# Designing an antibody Fv against a DUF4406 protein

The target was the DUF4406 domain-containing protein from Longicatena caecimuris: MKIYIAGSVTYSCAYKIEFEDTVQRLKSLGCDVLNPVRSEVKGYKRRIDEGLKKLIQCDAIYLIRGYENSEDAKLELQYAKTVGLMIIYG

The starting heavy (HC) and light (LC) chains, each numbered sequentially: VH: EVKLVESGEGLVKPGGSLKLSCAASGFIFKKYIMSWVRQTPEKRLDWVAYILAHRGTAYYADTVKGRFTISRDNARNTLYLQMSSLKSEDTAMYYCTRINTESESNNFDVWGTGTTVTVSS VL: DIVMTQSQKFMSTSVGDRVSVTCKASQNDRLYVAWYQQKSGQSPKVVIYSNSSRSSGVPDRFTGSGSGTDFTLTISNVQSEDLAEYFCHQFYLVYVTFGGGTKLEIK

Folding the sequences together gives this model.
Amino acid sequence: MKIYIAGSVTYSCAYKIEFEDTVQRLKSLGCDVLNPVRSEVKGYKRRIDEGLKKLIQCDAIYLIRGYENSEDAKLELQYAKTVGLMIIYG
Amino acid sequence: EVKLVESGEGLVKPGGSLKLSCAASGFIFKKYIMSWVRQTPEKRLDWVAYILAHRGTAYYADTVKGRFTISRDNARNTLYLQMSSLKSEDTAMYYCTRINTESESNNFDVWGTGTTVTVSS
Amino acid sequence: DIVMTQSQKFMSTSVGDRVSVTCKASQNDRLYVAWYQQKSGQSPKVVIYSNSSRSSGVPDRFTGSGSGTDFTLTISNVQSEDLAEYFCHQFYLVYVTFGGGTKLEIK
């Protein structure tokens, strides 16, 4: 299963730890993992376009806790719902 | 109004083949992940397979992998299960199901009435 | 695979009582559990999803609870129409597993 991870790109060491733990857990279950476009990428449209290019390659979207605080993740979730991807809540 | 109706019931000898169909109505079929779940004579529920809407990628329970093929025809709103190399343990009521992905528990929110497969010598 | 265990196959209760059906997961993997009700001669139907959310049309007397590995479907003020078999269910990534079922009898 090819999984796009979507979530808040805010700030805390706890988010980084949860993200890395999630990536490792999914890989250990035999999943291919695609990471979100980094927040350092300038330009909202460019960041969204690049994220959707990754997401379209995937079977599922994985929502890290706190994803509700990310406009990018919320948009990606709406795309996933529209095209019928598997949606996994962390 | 949402309906799933299975067909293709049969009595088959071990090693035989059978194809099940599921006619869907009342929803936009091509947007939903679809699945087969079976219920054994002992009343256990066993997931069989599901097929994604987006890419049509299919996933199978280990017990049927390599023997069963799930497929869909979005133009005809129909889900299929091609079964081959059938074994007695495949004897069950087969349900067509729709997967709800809008909740944290991806769940089977619509079930058909079921169709019976019996594998017997 | 995550094994879902319903340790009691049968439970007997009386109208008006409170009953709890339990389900234990083999791994603590932050599961979101659904519960299905199957009345005799009918297809299963989902009554609880996401551990505690009621499906449309399900009476308030049905409550879901639990986290980690331990999950519970509680029926308060049991009614005669609650006679059914109840299955817990998890859907984690590729793997989909059901509990073995608990048949509720009302006397």
């Amino acid at each position: 299963m090819k999984i796009y991870i979507a979530g808040s790109v805010t700030y805390s060491c706890a988010y980084k730890i949860e993200f890395e733990d999630t990536v490792q857990r999914l890989k250990s279950l035999g999943c291919d993992v695609l990471n979100p476009v980094r927040s350092e990428v300038k330009g909202y449209k460019r960041r969204i376009d690049e994220g959707l290019k990754k997401l379209i390659q995937c079977d599922a979207i994985y929502l890290i806790r706190g994803y509700e605080n990310s406009e990018d993740a919320k948009l990606e979730l709406q795309y996933a719902k529209t095209v019928g991807l598997m949606i996994i809540y962390g | 109004e949402v309906k799933l109706v299975e067909s293709g019931e049969g009595l088959v000898k071990p090693g035989g083949s059978l194809k099940l169909s599921c006619a869907a109505s009342g929803f936009i079929f091509k947007k939903y992940i679809m699945s087969w779940v079976r219920q054994t004579p002992e009343k256990r529920l066993d997931w069989v397979a599901y097929i994604l809407a987006h890419r049509g990628t299919a996933y199978y329970a280990d017990t049927v992998k390599g023997r069963f093929t799930i497929s869909r025809d979005n133009a005809r709103n129909t889900l299929y299960l091609q079964m081959s190399s059938l074994k007695s343990e495949d004897t069950a009521m087969y349900y067509c199901t729709r997967i709800n992905t809008e909740s944290e528990s991806n769940n089977f929110d619509v079930w058909g009435t079921g169709t019976t497969v019996t594998v017997s010598s | 695979d995550i094994v879902m265990t319903q340790s009691q196959k049968f439970m007997s209760t009386s109208v008006g009582d409170r009953v709890s059906v339990t389900c234990k997961a083999s791994q603590n993997d932050r599961l979101y559990v659904a519960w299905y009700q199957q009345k005799s001669g009918q297809s299963p139907k989902v009554v609880i999803y996401s551990n505690s959310s009621r499906s449309s049309g399900v009476p308030d007397r049905f409550t879901g609870s639990g986290s980690g590995t331990d999950f519970t479907l509680t029926i308060s003020n049991v009614q005669s129409e609650d006679l059914a078999e109840y299955f817990c269910h998890q859907f984690y990534l590729v793997y989909v597993t059901f509990g073995g079922g608990t048949k509720l009898e009302i006397k």

All structures and binding changes were computed, with none measured experimentally.

## 1. HC Y50F, L52K and T57Q

HC Y50 lay against target M86, while HC L52 and T57 touched target D59, T57 with a hydrogen bond. This variant's predicted affinity was far lower than the starting design's. It could not be placed reliably on the target, leaving the cause unclear.

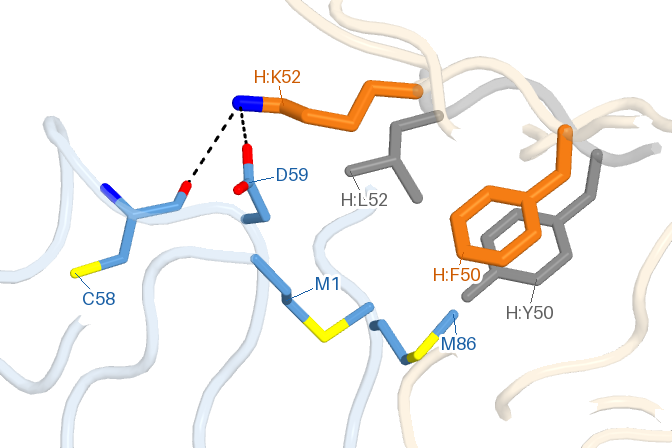
HC L52K and Y50F near target M1, D59 and M86, with old side chains gray, new ones orange and target residues blue. Throughout, dashed lines are the polar contacts of just the one model drawn; some don't hold up in repeat predictions, and the text doesn't count them.

## 2. HC L52P, HC T57V and LC R30W

HC L52 and T57 contacted target D59, and LC R30 touched target G90 and the like-charged R65. Predicted binding strength shrank. The pose was again uncertain, though valine could not have kept threonine's side-chain hydrogen bond.

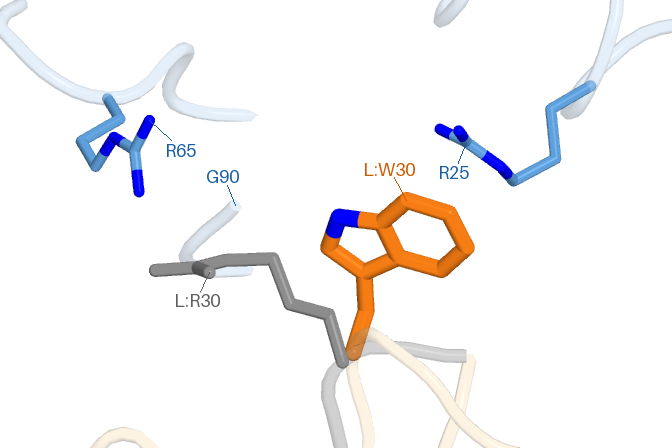
LC R30W near target R25, R65 and G90.

## 3. HC A53G, T101N and E104R

HC A53, T101 and E104 rested on target G84, I87 and Y89, respectively. Modelled engagement intensified, making this the best design so far.

HC G53 formed a backbone hydrogen bond with target G84, and HC H54 shifted from target I56 and L85 to bond with V83's backbone. HC N101 made only light contact, and R104 stayed on target Y89. Removing alanine's methyl may have let the backbones pair, but no mutation was isolated.

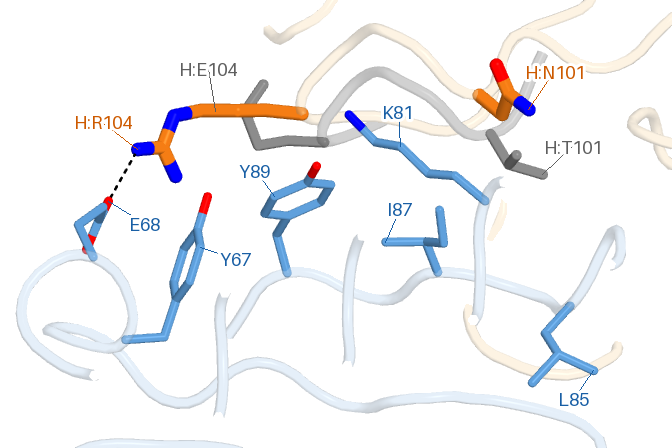
HC T101N and E104R near target E68, K81, I87 and Y89.

## 4. LC F91I

LC F91, in the third binding loop, leaned on target M86. The change was predicted to help binding and was carried forward. Isoleucine only grazed M86, so the contacts did not explain the gain; perhaps a smaller side chain relieved crowding.

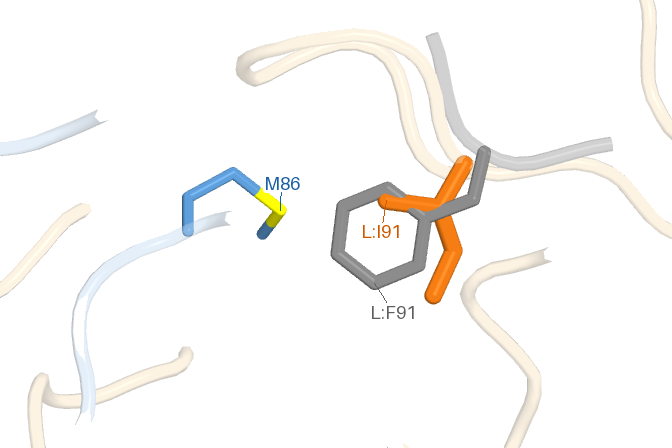
LC F91I beside target M86.

## 5. HC L52H, H54M and R55I

HC L52 touched target D59, H54 bonded to target V83, and R55 to target I56's backbone. The variant was expected to bind far less avidly than the best design so far.

HC H52 bonded to target D59's backbone and M54 kept the V83 contacts, but I55 traded its hydrogen bond for contact with target L85. Losing positive charge near acidic D59 may have contributed.

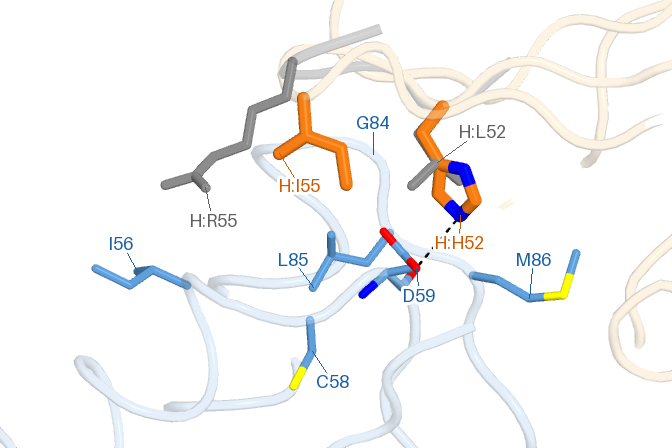
HC L52H and R55I near target I56, D59 and L85.

## 6. HC I33R

HC I33 nestled against target L85 and M86. Arginine here made for a much poorer predicted binder. It kept both contacts and reached target G84, but probably paid heavily for burying a charge against hydrophobic residues.

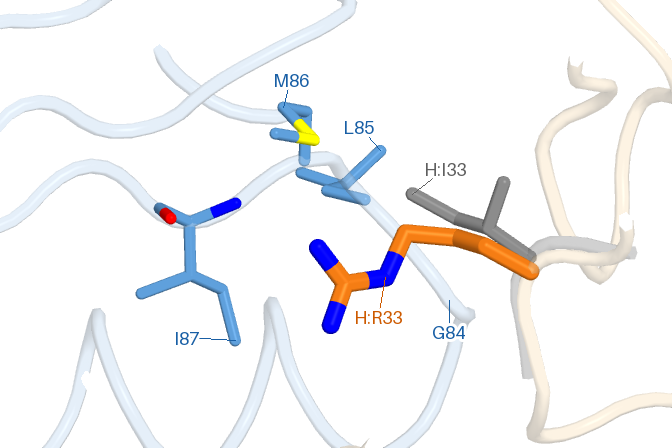
HC I33R near target G84, L85 and M86.

## 7. HC Y50K and L52K

HC Y50 contacted target M86, and L52 target D59. Computed affinity was far lower. HC K52 gained a salt bridge to D59, but K50 sat against nonpolar M86 and HC R55 lost its hydrogen bond. The new ion pair probably could not repay the cost of burying charge.

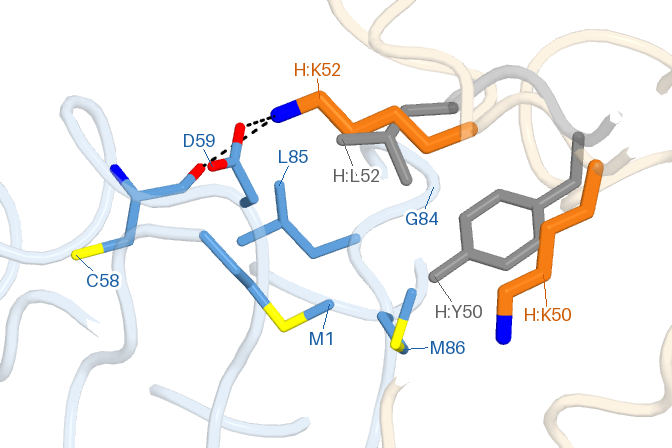
HC L52K and Y50K near target D59 and M86.

## 8. LC Y32F

LC Y32 lay against target Y89 and hydrogen-bonded to target G90's backbone. Predicted binding strength held steady, and the mutation was not kept. Phenylalanine preserved only the Y89 contact, suggesting that the hydroxyl added little.

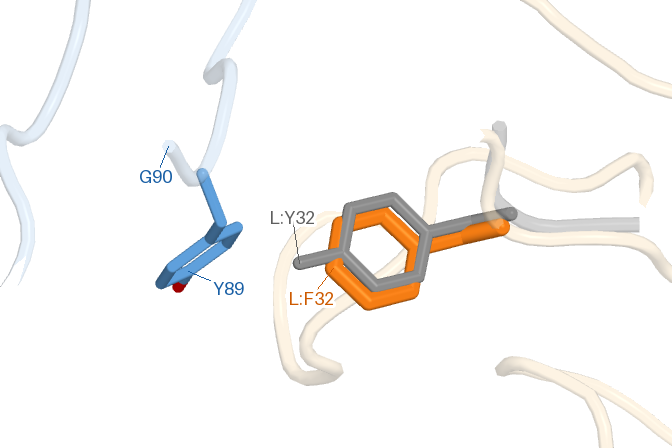
LC Y32F beside target Y89 and G90.

## 9. HC I33T

This mutation again replaced HC I33, which covered target L85 and M86. Modelled engagement waned. Threonine merely brushed M86, and hydrogen bonds from HC H54 and R55 shifted or vanished. Together with I33R, this suggested a need for hydrophobic bulk.

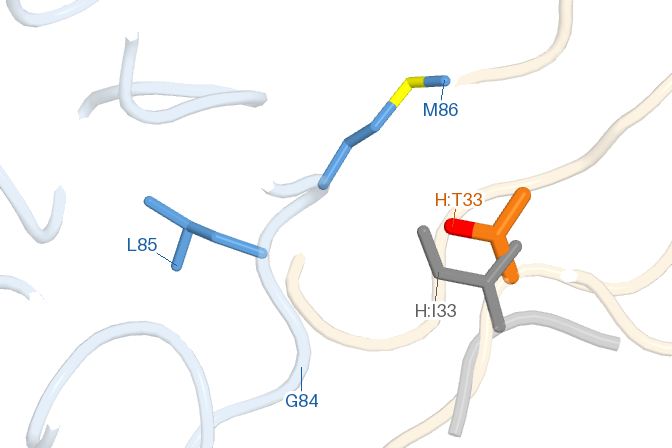
HC I33T near target G84, L85 and M86.

## 10. HC N101G and LC Y32F

HC N101 skimmed target K81 and I87, while LC Y32 contacted target Y89 and G90. The pair was neutral for predicted binding and was not adopted. HC G101 made faint contacts, HC E102 reached target K81, and LC F32 kept Y89. The asparagine side chain seemed dispensable.

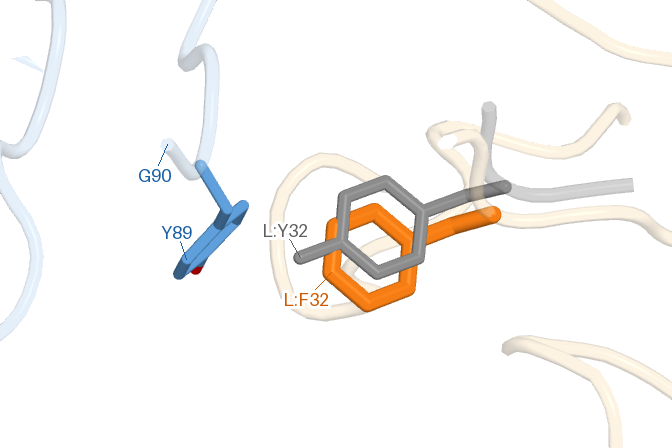
LC Y32F with target Y89 and G90.

## 11. HC S103E, LC Y92D and LC Y95W

HC S103 grazed target Y89, LC Y92 rested on target I88, and LC Y95 brushed target L29. The variant was expected to bind less avidly than the best design so far.

HC E103 gained a backbone hydrogen bond to Y89 and LC W95 settled against L29, but LC D92 and L93 both left I88. Uncovering that hydrophobic residue plausibly outweighed the gains.

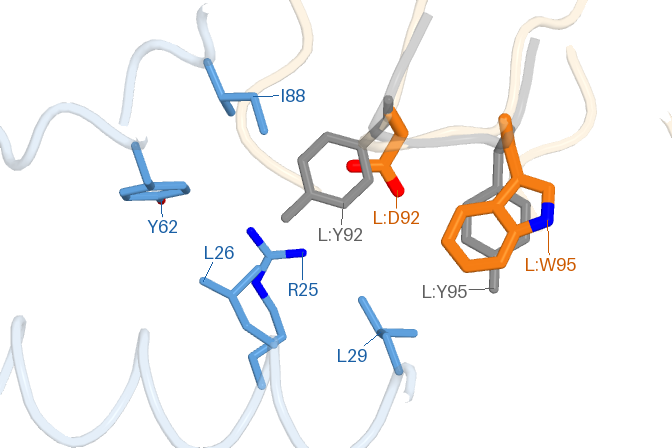
LC Y92D and Y95W near target R25, L29 and I88.

## 12. LC D29L

LC D29 formed a salt bridge with target R25. The leucine variant was predicted to be on par with the best design so far and was set aside. It hardly reached R25, so the bridge seemed worth little, as is common where water competes for charges.

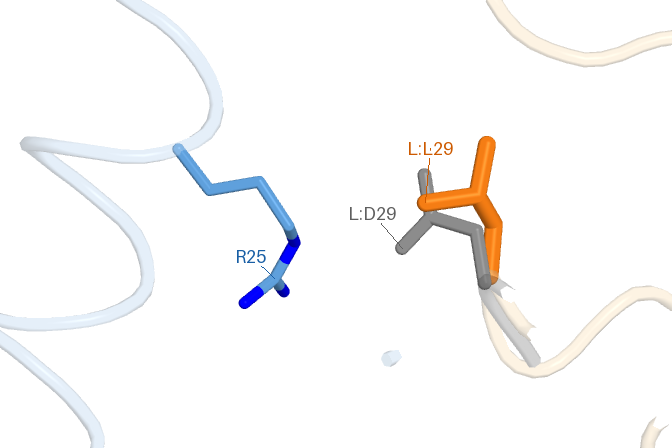
LC D29L beside target R25.

## 13. HC K30R, HC K31R and LC L93I

HC K30 skimmed target T82 to G84, HC K31 touched target T82, and LC L93 contacted target M1, L29, C31 and I88. Computed affinity was similar, and nothing was carried forward.

The arginines kept the lysines' contacts, while LC I93 lay against target L26, L29 and I88. Conserving charge and hydrophobicity probably explained the tolerance.

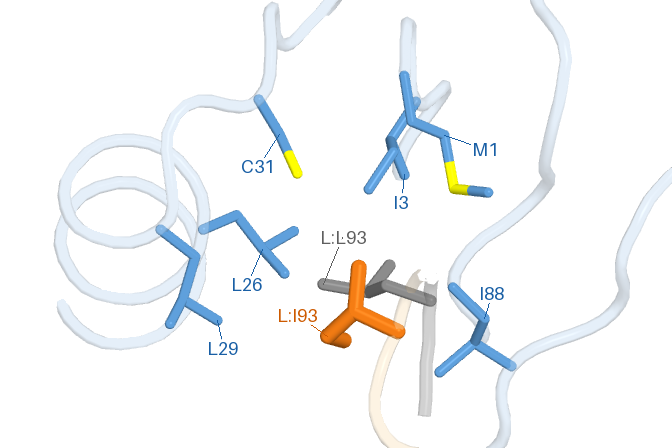
LC L93I near target M1, L26, L29, C31 and I88.

## 14. HC G53Q, HC Y59N and LC Y32I

HC G53 bonded to target G84, HC Y59 contacted target M1 and D59, and LC Y32 held target Y89 and G90. Predicted binding strength shrank sharply.

HC G53's and H54's backbone bonds disappeared, as did Y59's bond to D59, and LC I32 found no stable contact. With three sites disrupted, the blame could not be divided.

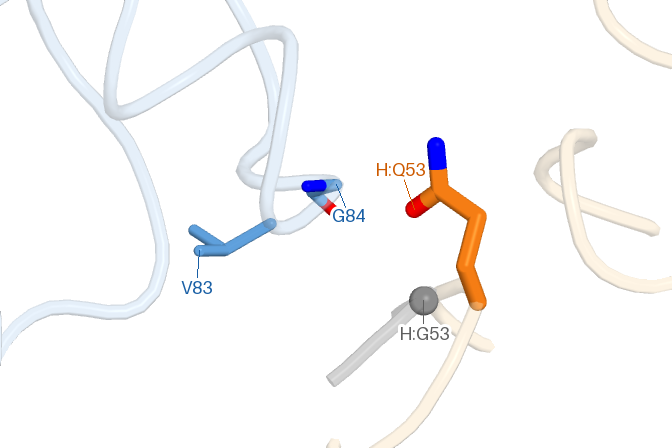
HC G53Q beside target V83 and G84.

## 15. HC L52V, HC Y59T and LC L93N

HC L52 and Y59 touched target D59, and LC L93 occupied the hydrophobic patch around target I88. Modelled engagement waned.

Both smaller HC residues retained only slight contact, and the backbone bonds to target V83 and G84 were lost. LC N93 bonded to target R25 but left I88. Looser packing was a likely cause.

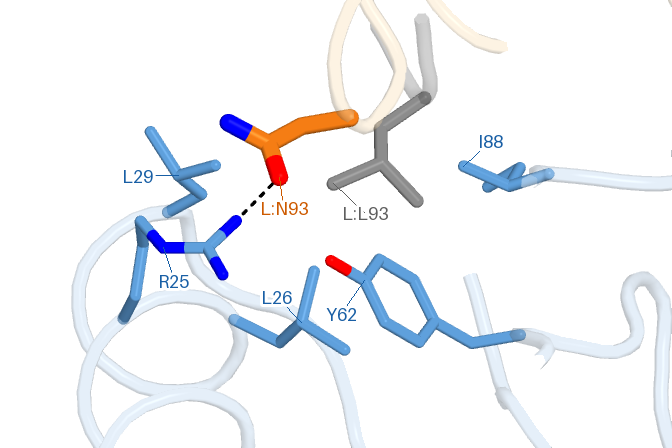
LC L93N near target R25, L26, L29 and I88, with the old binder laid onto the new pose.

## 16. HC R55K and LC Y92F

HC R55 bonded to target I56's backbone, and LC Y92 lay on target I88. The pair was predicted to help binding and became the best design so far.

HC K55 bonded to the backbones of target Q57 and C58 and formed a salt bridge with D59. LC F92 covered target L29 as well as I88, suiting that nonpolar patch. Either mutation could have driven the gain.

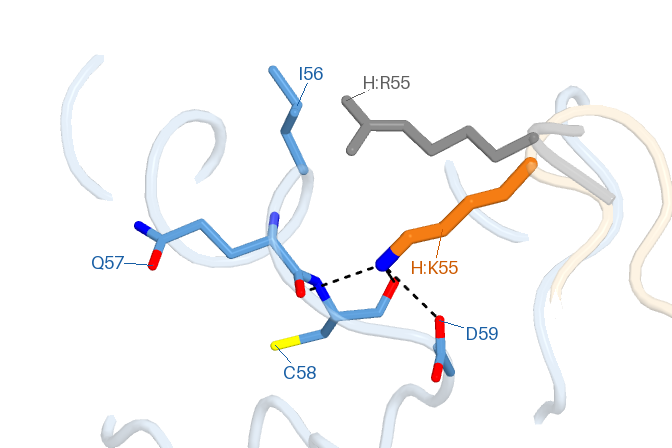
HC R55K near target I56, Q57, C58 and D59.

## 17. HC K31R and K55R

HC K31 touched target K81 and T82, and K55 engaged target Q57 to D59. The variant was expected to bind about as well as the best design so far, which stayed unchanged.

HC R31 kept T82, but R55 had no lasting contact. This hinted, without proving it, that LC F92 mattered more to the preceding gain.

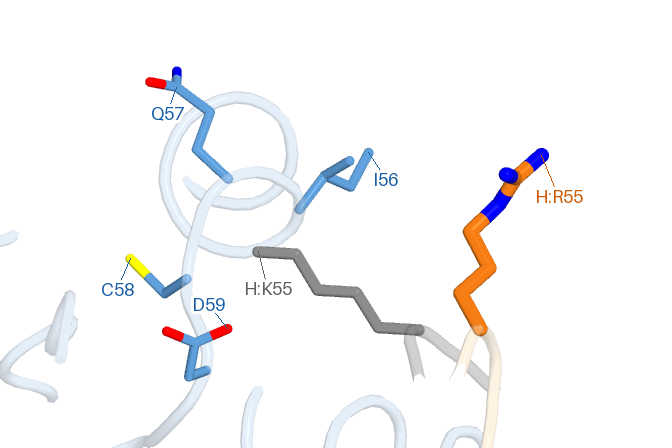
HC K55R near target Q57, C58 and D59.

## 18. HC Y59R, HC S103N and LC L93F

HC Y59 contacted target M1 and D59, HC S103 grazed target Y89, and LC L93 touched target M1, C31 and I88. The result was a poorer predicted binder.

LC F93 added target I3, but HC N103 lost contact and HC R59 left D59 despite its opposite charge. Losing the tyrosine may have mattered, though it was never replaced alone.

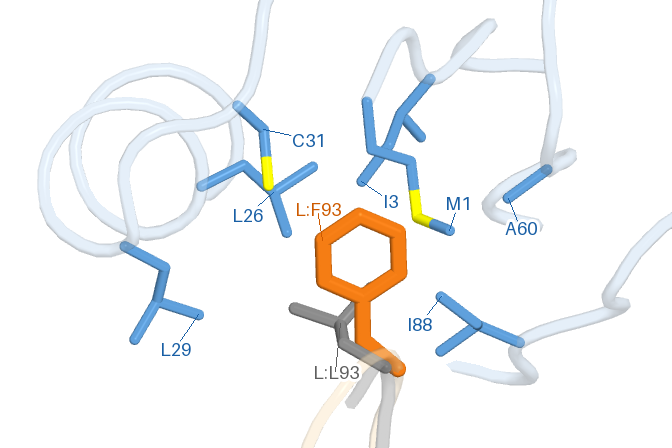
LC L93F near target M1, I3, C31 and I88.

## What this target wants

Variant 16 was the best overall, with far stronger predicted binding than the start. It carried HC A53G, R55K, T101N and E104R, plus LC F91I and Y92F.

Its sequence: VH: EVKLVESGEGLVKPGGSLKLSCAASGFIFKKYIMSWVRQTPEKRLDWVAYILGHKGTAYYADTVKGRFTISRDNARNTLYLQMSSLKSEDTAMYYCTRINNESRSNNFDVWGTGTTVTVSS VL: DIVMTQSQKFMSTSVGDRVSVTCKASQNDRLYVAWYQQKSGQSPKVVIYSNSSRSSGVPDRFTGSGSGTDFTLTISNVQSEDLAEYFCHQIFLVYVTFGGGTKLEIK

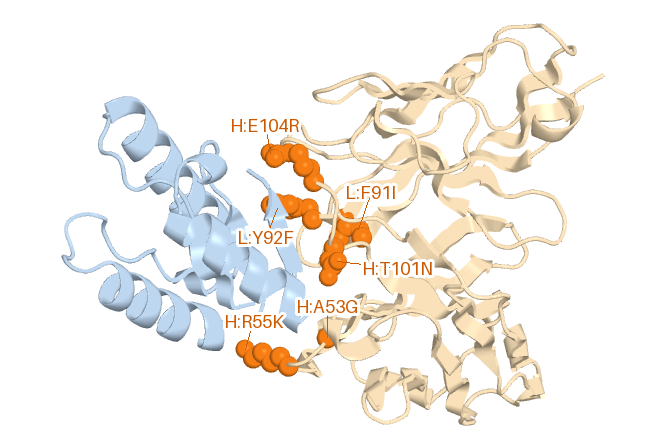
The final complex, with the target pale blue, the binder pale orange and changed side chains as orange spheres.

The predictions favored hydrophobic cover for the target's last strand: HC I33 and Y50 over M86, LC F92 and L93 around I88, and an aromatic LC 32 against Y89. At LC 91, isoleucine was preferred to phenylalanine.

They also favored designs with HC G53 and H54 bonding to the backbone of target G84 and V83, and HC L52, T57, Y59 and a basic residue at 55 around target D59. In the final model, HC R104 paired with target E68, and HC N106 bonded to target I87's backbone.

The predictions argued against charge beside target M86, a small polar residue at HC 33 and, less certainly, polar replacements around target I88. Every variant replacing HC L52 or Y59 fared worse, always alongside other mutations. Extra salt bridges and hydrogen bonds were, by themselves, poor guides to predicted affinity.